# Fitting a minibinder to a charged site on a four helix bundle protein

The site on this target, a four helix bundle protein, posed a problem of mixed chemistry. A loop phenylalanine sat among acidic and basic side chains, while a helix nearby offered alanine and leucine. A binder had to cover the nonpolar surfaces while leaving the neighbouring charges either a partner or access to water.

Target sequence: MPEAVNKKITGYRDLDVYQNLFRLMTVIITKVIIKLPKEEKFDLVSQMRRASKACPALLAEGFAKRYQKKHWSKYLDDCLGECNEMIHHLEAIIALYSQYYQSKQSLEMLIDQYDKCSRQLTKLKQSWVNYHKNDS

Starting minibinder, 63 residues: MTEKDRIQLINLAYKIAHYKQLMIEYLESGDKSEKAQNDFKLIKEFNKGFIERFNALVKKVSQ

The two are predicted to dock like this:
Amino acid sequence: MPEAVNKKITGYRDLDVYQNLFRLMTVIITKVIIKLPKEEKFDLVSQMRRASKACPALLAEGFAKRYQKKHWSKYLDDCLGECNEMIHHLEAIIALYSQYYQSKQSLEMLIDQYDKCSRQLTKLKQSWVNYHKNDS
Amino acid sequence: MTEKDRIQLINLAYKIAHYKQLMIEYLESGDKSEKAQNDFKLIKEFNKGFIERFNALVKKVSQ
């Protein structure tokens, strides 16, 4: 496990990207979507709540299946897709609802953090593919 | 019209279509639960608001 070279990985909670996605989920739910207008309840609010929760959950589920090459890779791809969805929604907030937030920069920081998570997922997927290839 | 007005028109058009689809899904589901009925009422109220705002913005940018 390539990520384990830098630290010991014994469960999905040890993954840096999991910790980041869990923290981002809590920020989205407690500080971001609560400021949206109530007519977003069945659209942007609902979609962001689901996607932000999906990111760490996909890693938790996929980690249990990490030794099945196609399954782990699929969960990482799905998680990457959810990260991209969150970036899109945050950009939509900037375009449509920036007046509800103290600063555009705080939303841009969240976008940067999701983008960092996307890069971490890509590196994790690539490292895991190479690890299994060398093991076989 | 301004770029902000253009973005709002596009967003309102999307909302109108999306919330109408949600209403159709409710009617097709046959779900009679109190939660579903309350959600349907809210979806309908919000969609009416989107239509009113869309029409008002069209009038504004057409002058």

Every structure and binding effect described here was predicted by computation, not measured.

Two binder helices formed the starting interface. From helix 1, Ile7 and Asn11 touched target Leu96, while Lys15, His18 and Tyr19 met the target stretch from Glu39 to Asp43. From helix 2, Asp39, Leu42, Ile43 and Phe46 gathered around target Phe42, and Phe50 and Arg53 reached target Glu39. Each round mutated the best design so far, called the reference, and was compared with it.

## Around target Glu39 and Phe42

Round 1 made the mutation Y19N, which ranked worse than the starting design. Binder Tyr19 had hydrogen-bonded to the backbone of target Glu39 and rested against target Phe42 and Asp43. Asparagine is shorter and has no ring, so it may have covered this loop less well. The mutant could not be placed reliably on the target, and Tyr19 stayed.

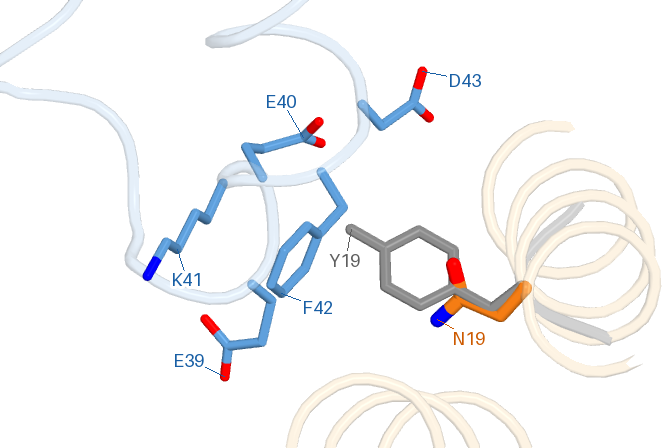
Y19N beside target Glu39 to Asp43, with the old side chain in gray, the new one in orange and target residues in blue. Here and below, any dashes link polar atoms that lie close in one sampled model; the description keeps to bonds found in a majority of the models.

F50Y, in round 2, also ranked worse and was discarded. The ring of binder Phe50 had lain against target Glu39. Tyrosine adds only a hydroxyl, which can be costly if it loses water without finding a partner, but no dependable model of the complex was available to check that idea.

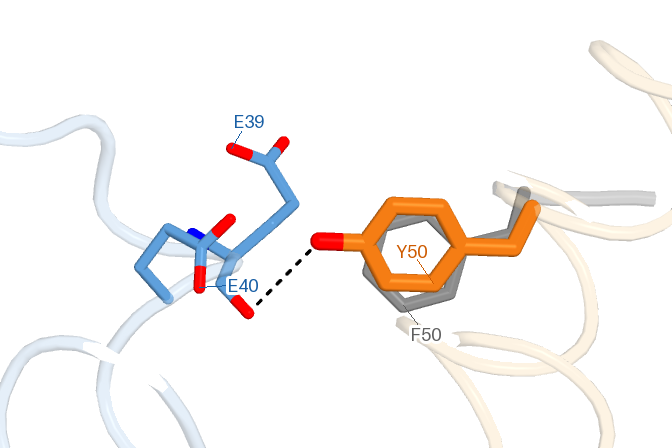
F50Y with target Glu39 and Glu40.

In round 3, D39P gave a worse ranking, so the reference stood. Binder Asp39 had touched target Phe42 from helix 2. Proline lacks the backbone NH needed for helical hydrogen bonding and may have disturbed the helix, though the mutant's position on the target remained uncertain.

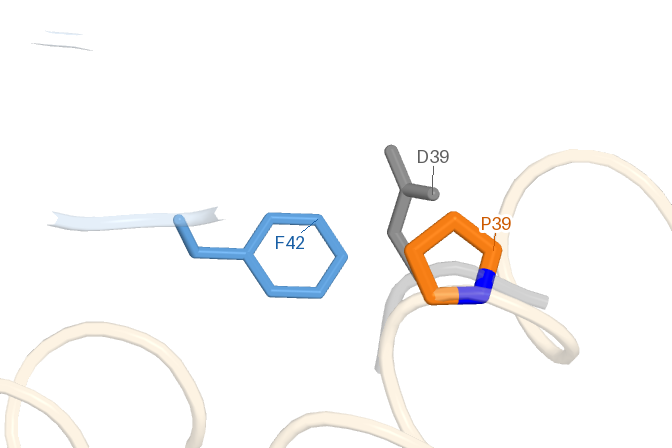
D39P with target Phe42.

Round 4 reversed a charge with R53E, and the design ranked worse. Binder Arg53 had formed a salt bridge with target Glu39. The new contacts could not be established, but an added carboxylate would plausibly be repelled by this acidic part of the target. The arginine was retained.

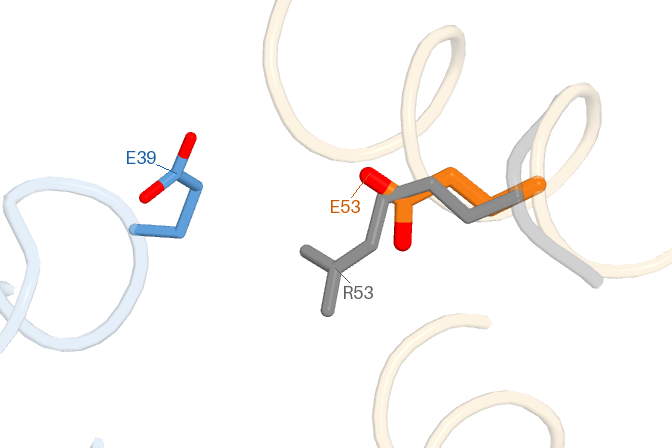
R53E with target Glu39.

F50P ranked far worse in round 5 and was dropped. It removed the binder ring that had covered target Glu39, and no reliable arrangement of the complex emerged. The fall was steeper than with tyrosine, probably because proline both removed that surface and strained helix 2.

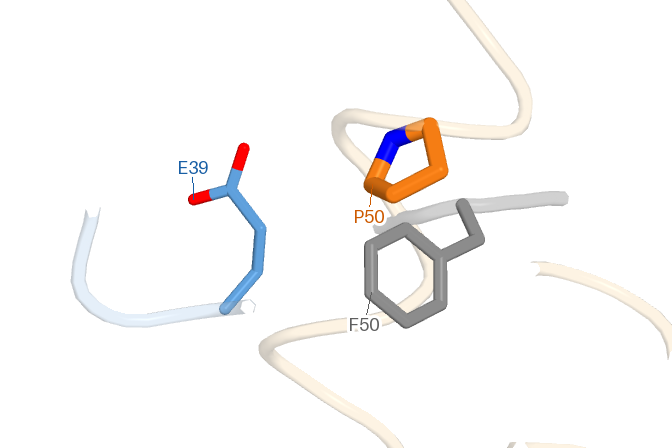
F50P with target Glu39.

Round 6 tried Y19K, which ranked worse and left the reference unchanged. A positive charge might seem suited to target Glu39 and Asp43, both contacted by binder Tyr19, yet the lysine variant had no well-defined placement. Together with the asparagine result, this suggested that a ring fitted here better than an open polar chain.

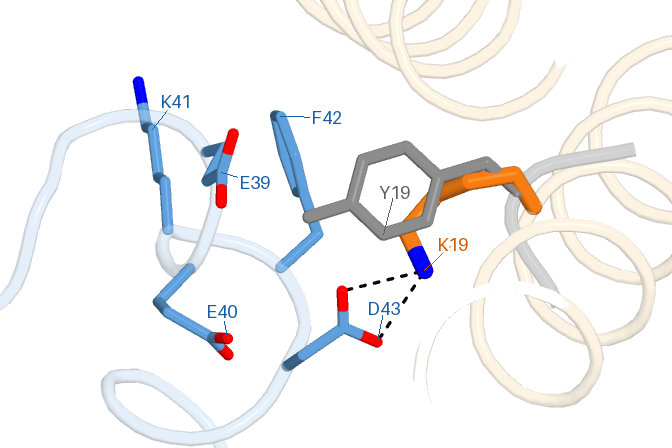
Y19K with target Glu39 to Asp43.

## The binder pocket for target Phe42

With L22W in round 7, the design ranked worse. Binder Leu22, on helix 1, had only grazed target Phe42. A light contact need not mean spare room, and tryptophan may have been too bulky, although the model was too uncertain to show a clash. Leucine remained.

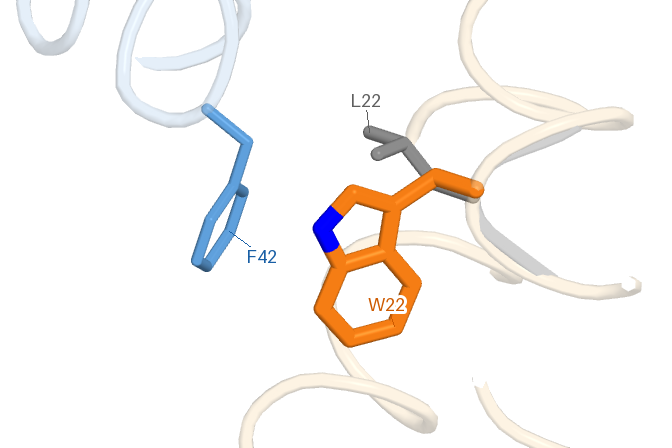
L22W with target Phe42.

The mutation in round 8, F46L, ranked worse and was set aside. Binder Phe46 had spanned target Lys38, Glu39 and Phe42. Leucine is also hydrophobic, but it probably could not match the reach of a broad, flat ring. Its own contacts were unresolved.

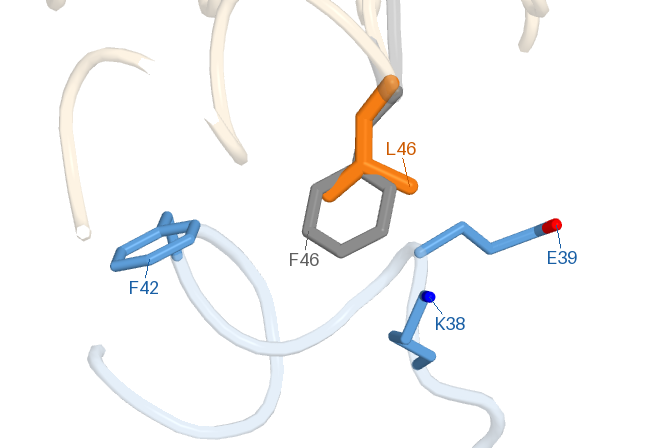
F46L with target Lys38, Glu39 and Phe42.

Round 9 exchanged isomers through L42I and ranked worse, leaving the starting design as the reference. Binder Leu42 had pressed against target Phe42, whereas the mutant gave no trustworthy view of the interface. Isoleucine branches closer to the backbone and favors helices less, so side-chain shape seemed to matter as well as hydrophobicity.

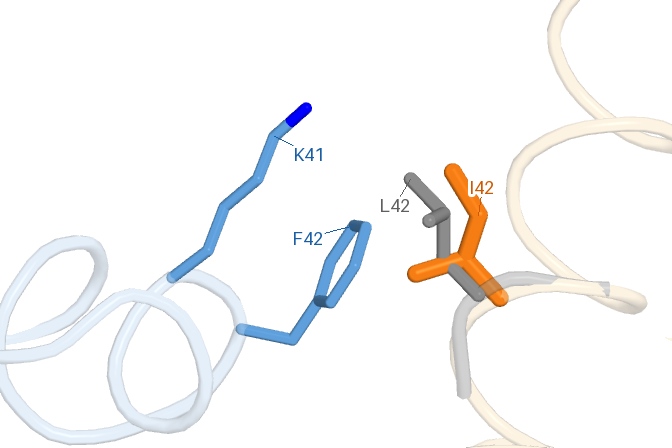
L42I with target Lys41 and Phe42.

## The patch at target Ala92 and Leu96

In round 10, N11L ranked better and became the reference. Binder Asn11 had touched target Leu96, and Leu11 reached both Leu96 and Ala92. Replacing a polar amide with hydrocarbon probably suited these side chains, which offer no hydrogen-bonding partners.

Elsewhere, binder Gln8 gained a hydrogen bond to the backbone of target Ala95 and contact with target Leu96, while binder Lys15 settled against target Glu40. The salt bridge from binder Arg53 to target Glu39 disappeared, so that pairing was apparently dispensable.

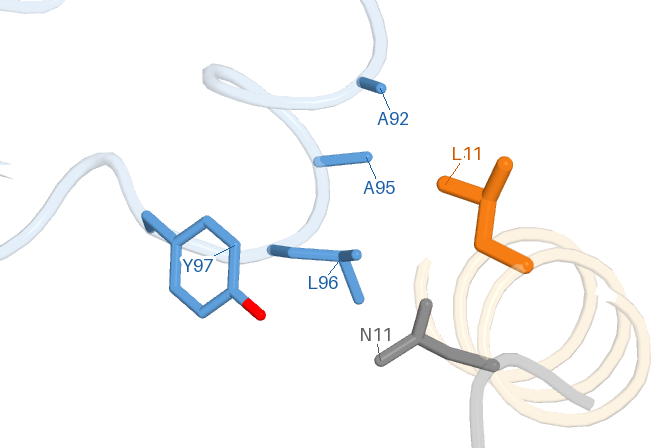
N11L with target Ala92, Ala95, Leu96 and Tyr97.

## Along target Lys41, Phe42 and Asp43

Round 11 added L42E, which ranked far worse than the new reference and was not kept. Like the leucine before it, binder Glu42 touched target Phe42, and it also lay against target Lys41 and formed a salt bridge with it. Binder Tyr14 and His18 gained hydrogen bonds to target Asp43, and binder Arg53 recovered its bridge to target Glu39.

However, binder Gln8 lost its contacts with target Ala95 and Leu96, and binder Leu11 lost target Ala92. These losses, with the cost of holding a carboxylate against an aromatic ring, probably outweighed the new polar contacts.

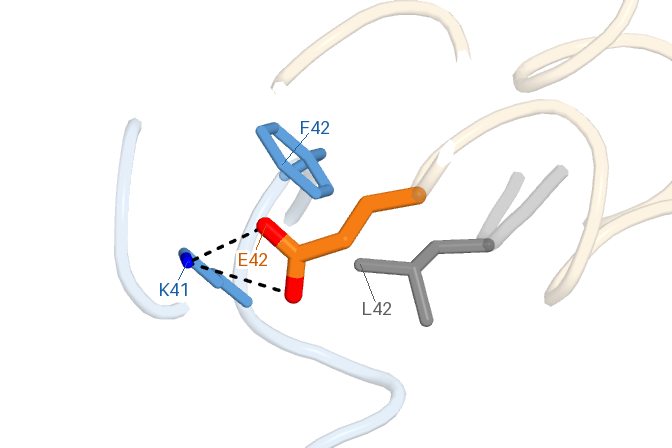
L42E with target Lys41 and Phe42.

H18R, in round 12, ranked about the same. Binder His18 had hydrogen-bonded to the backbone of target Phe42 and leaned on Asp43, whereas Arg18 only brushed target Asp43 and Gln47. Binder Lys15 also lost a contact with target Leu96. The contacts did not explain why the ranking held, and the reference kept His18.

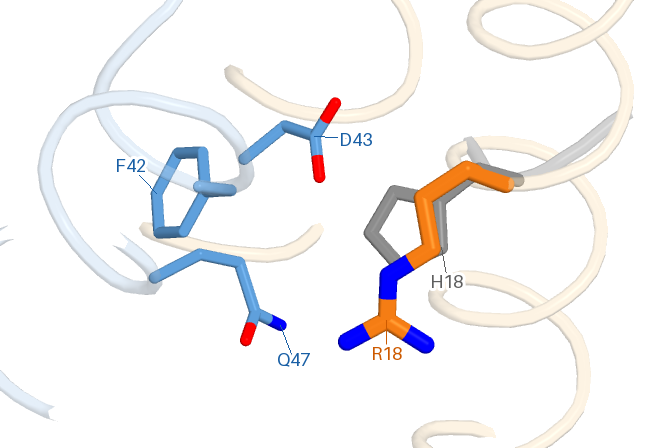
H18R with target Phe42, Asp43 and Gln47.

Round 13 combined H18R, Y19H and M23R, and the design ranked better, so all three were carried forward. This time binder Arg18 preserved the histidine's hydrogen bond to the backbone of target Phe42 and its contact with Asp43. Binder Tyr19 had by now been hydrogen-bonding to the backbone of target Glu39, Phe42 and Asp43, which His19 merely skimmed. Neither methionine nor arginine at binder position 23 held a lasting target contact.

The contacts offered no clear reason for the gain. Added positive charge may have complemented the acidic site, and histidine kept a ring where asparagine and lysine had not. No single mutation could take the credit, and H18R alone had left the ranking level.

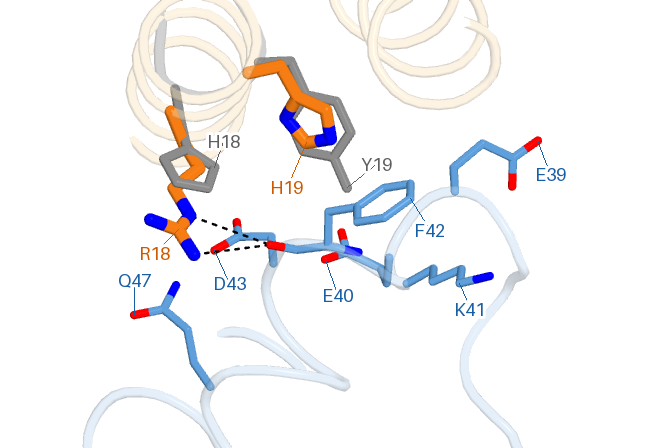
Y19H and H18R with target Glu39 to Asp43 and Gln47.

## From target His88 to Tyr97, and across to Phe42

In round 14, R53Q ranked worse, and arginine stayed. In the current reference, binder Arg53 lay against target Tyr97 and hydrogen-bonded to it, but Gln53 made no consistent target contact. Glutamine and the earlier glutamate are both shorter than arginine and lack its positive charge, so reach, charge or both probably mattered.

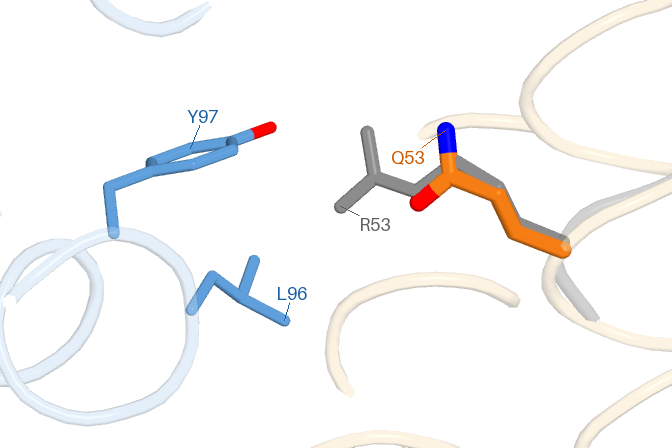
R53Q with target Leu96 and Tyr97.

L11M, L22I and D39Y came together in round 15 and ranked far worse, so none was kept. Binder Leu11 had covered target Ala92 and Leu96, while binder Leu22 and Asp39 both met target Phe42. The mutant could not be positioned with any certainty. A more flexible chain, an earlier branch and a bulky ring may have upset the fit at both patches, but their effects could not be separated.

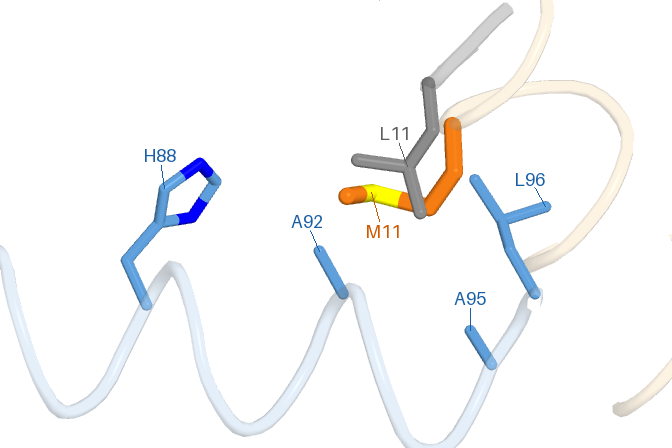
L11M with target His88, Ala92, Ala95 and Leu96.

Round 16 introduced Y14R, which ranked better and was adopted. Binder Tyr14, on helix 1, had made no persistent target contact, and Arg14 only just reached target His88. So faint a contact did not explain the result. Longer-range attraction to the site's acidic residues was one possibility.

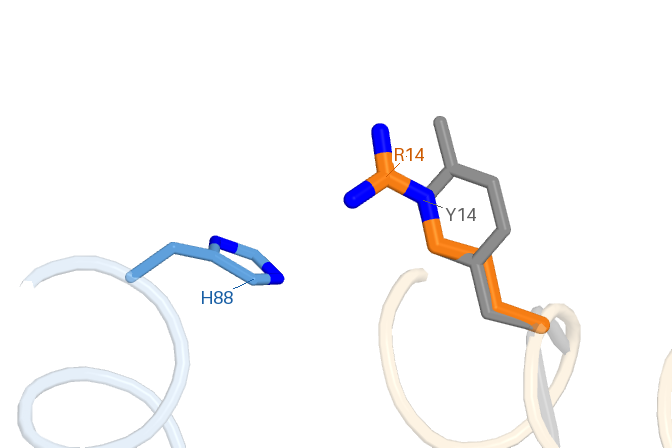
Y14R with target His88.

## The interface as a whole

The design from round 16 was the best overall. It carried N11L, Y14R, H18R, Y19H and M23R, ranked far better than the start and had a confidently predicted interface. In that model, binder Arg18 also formed a salt bridge with target Asp43 and lay against target Gln47.

Final sequence: MTEKDRIQLILLARKIARHKQLRIEYLESGDKSEKAQNDFKLIKEFNKGFIERFNALVKKVSQ

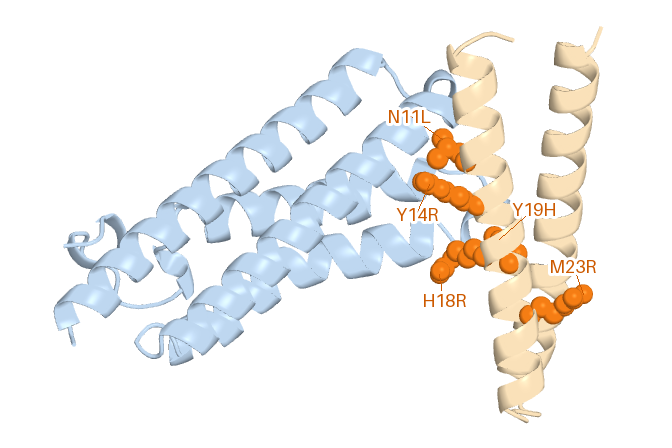
The whole final complex, with the target in pale blue, the binder in pale orange and side chains that differ from the start as orange spheres.

The predictions favored close, largely nonpolar cover over two parts of the target. Target Phe42 was enclosed by binder Leu22, Asp39, Leu42, Ile43 and Phe46, with leucine preferred at positions 22 and 42 and an aromatic ring at 46. Target Ala92 and Leu96 suited a leucine at binder position 11, next to the hydrogen bond from binder Gln8 to the backbone of target Ala95.

Around those patches, the predictions favored long, positive side chains on the binder: Lys15 for target Glu40 and Asp43, Arg18 for target Asp43, and Arg53 for target Tyr97. Binder Arg14 helped despite little direct contact. Binder position 50 did best as phenylalanine against target Glu39 and Glu40, and position 19 seemed to prefer a ring, although His19 and Arg23 were never tested alone.

The predictions disfavored proline in helix 2, asparagine or lysine at binder position 19, and the tested changes of size or branching around target Phe42. They also disfavored glutamate at binder positions 53 and 42, even though the latter gained a salt bridge.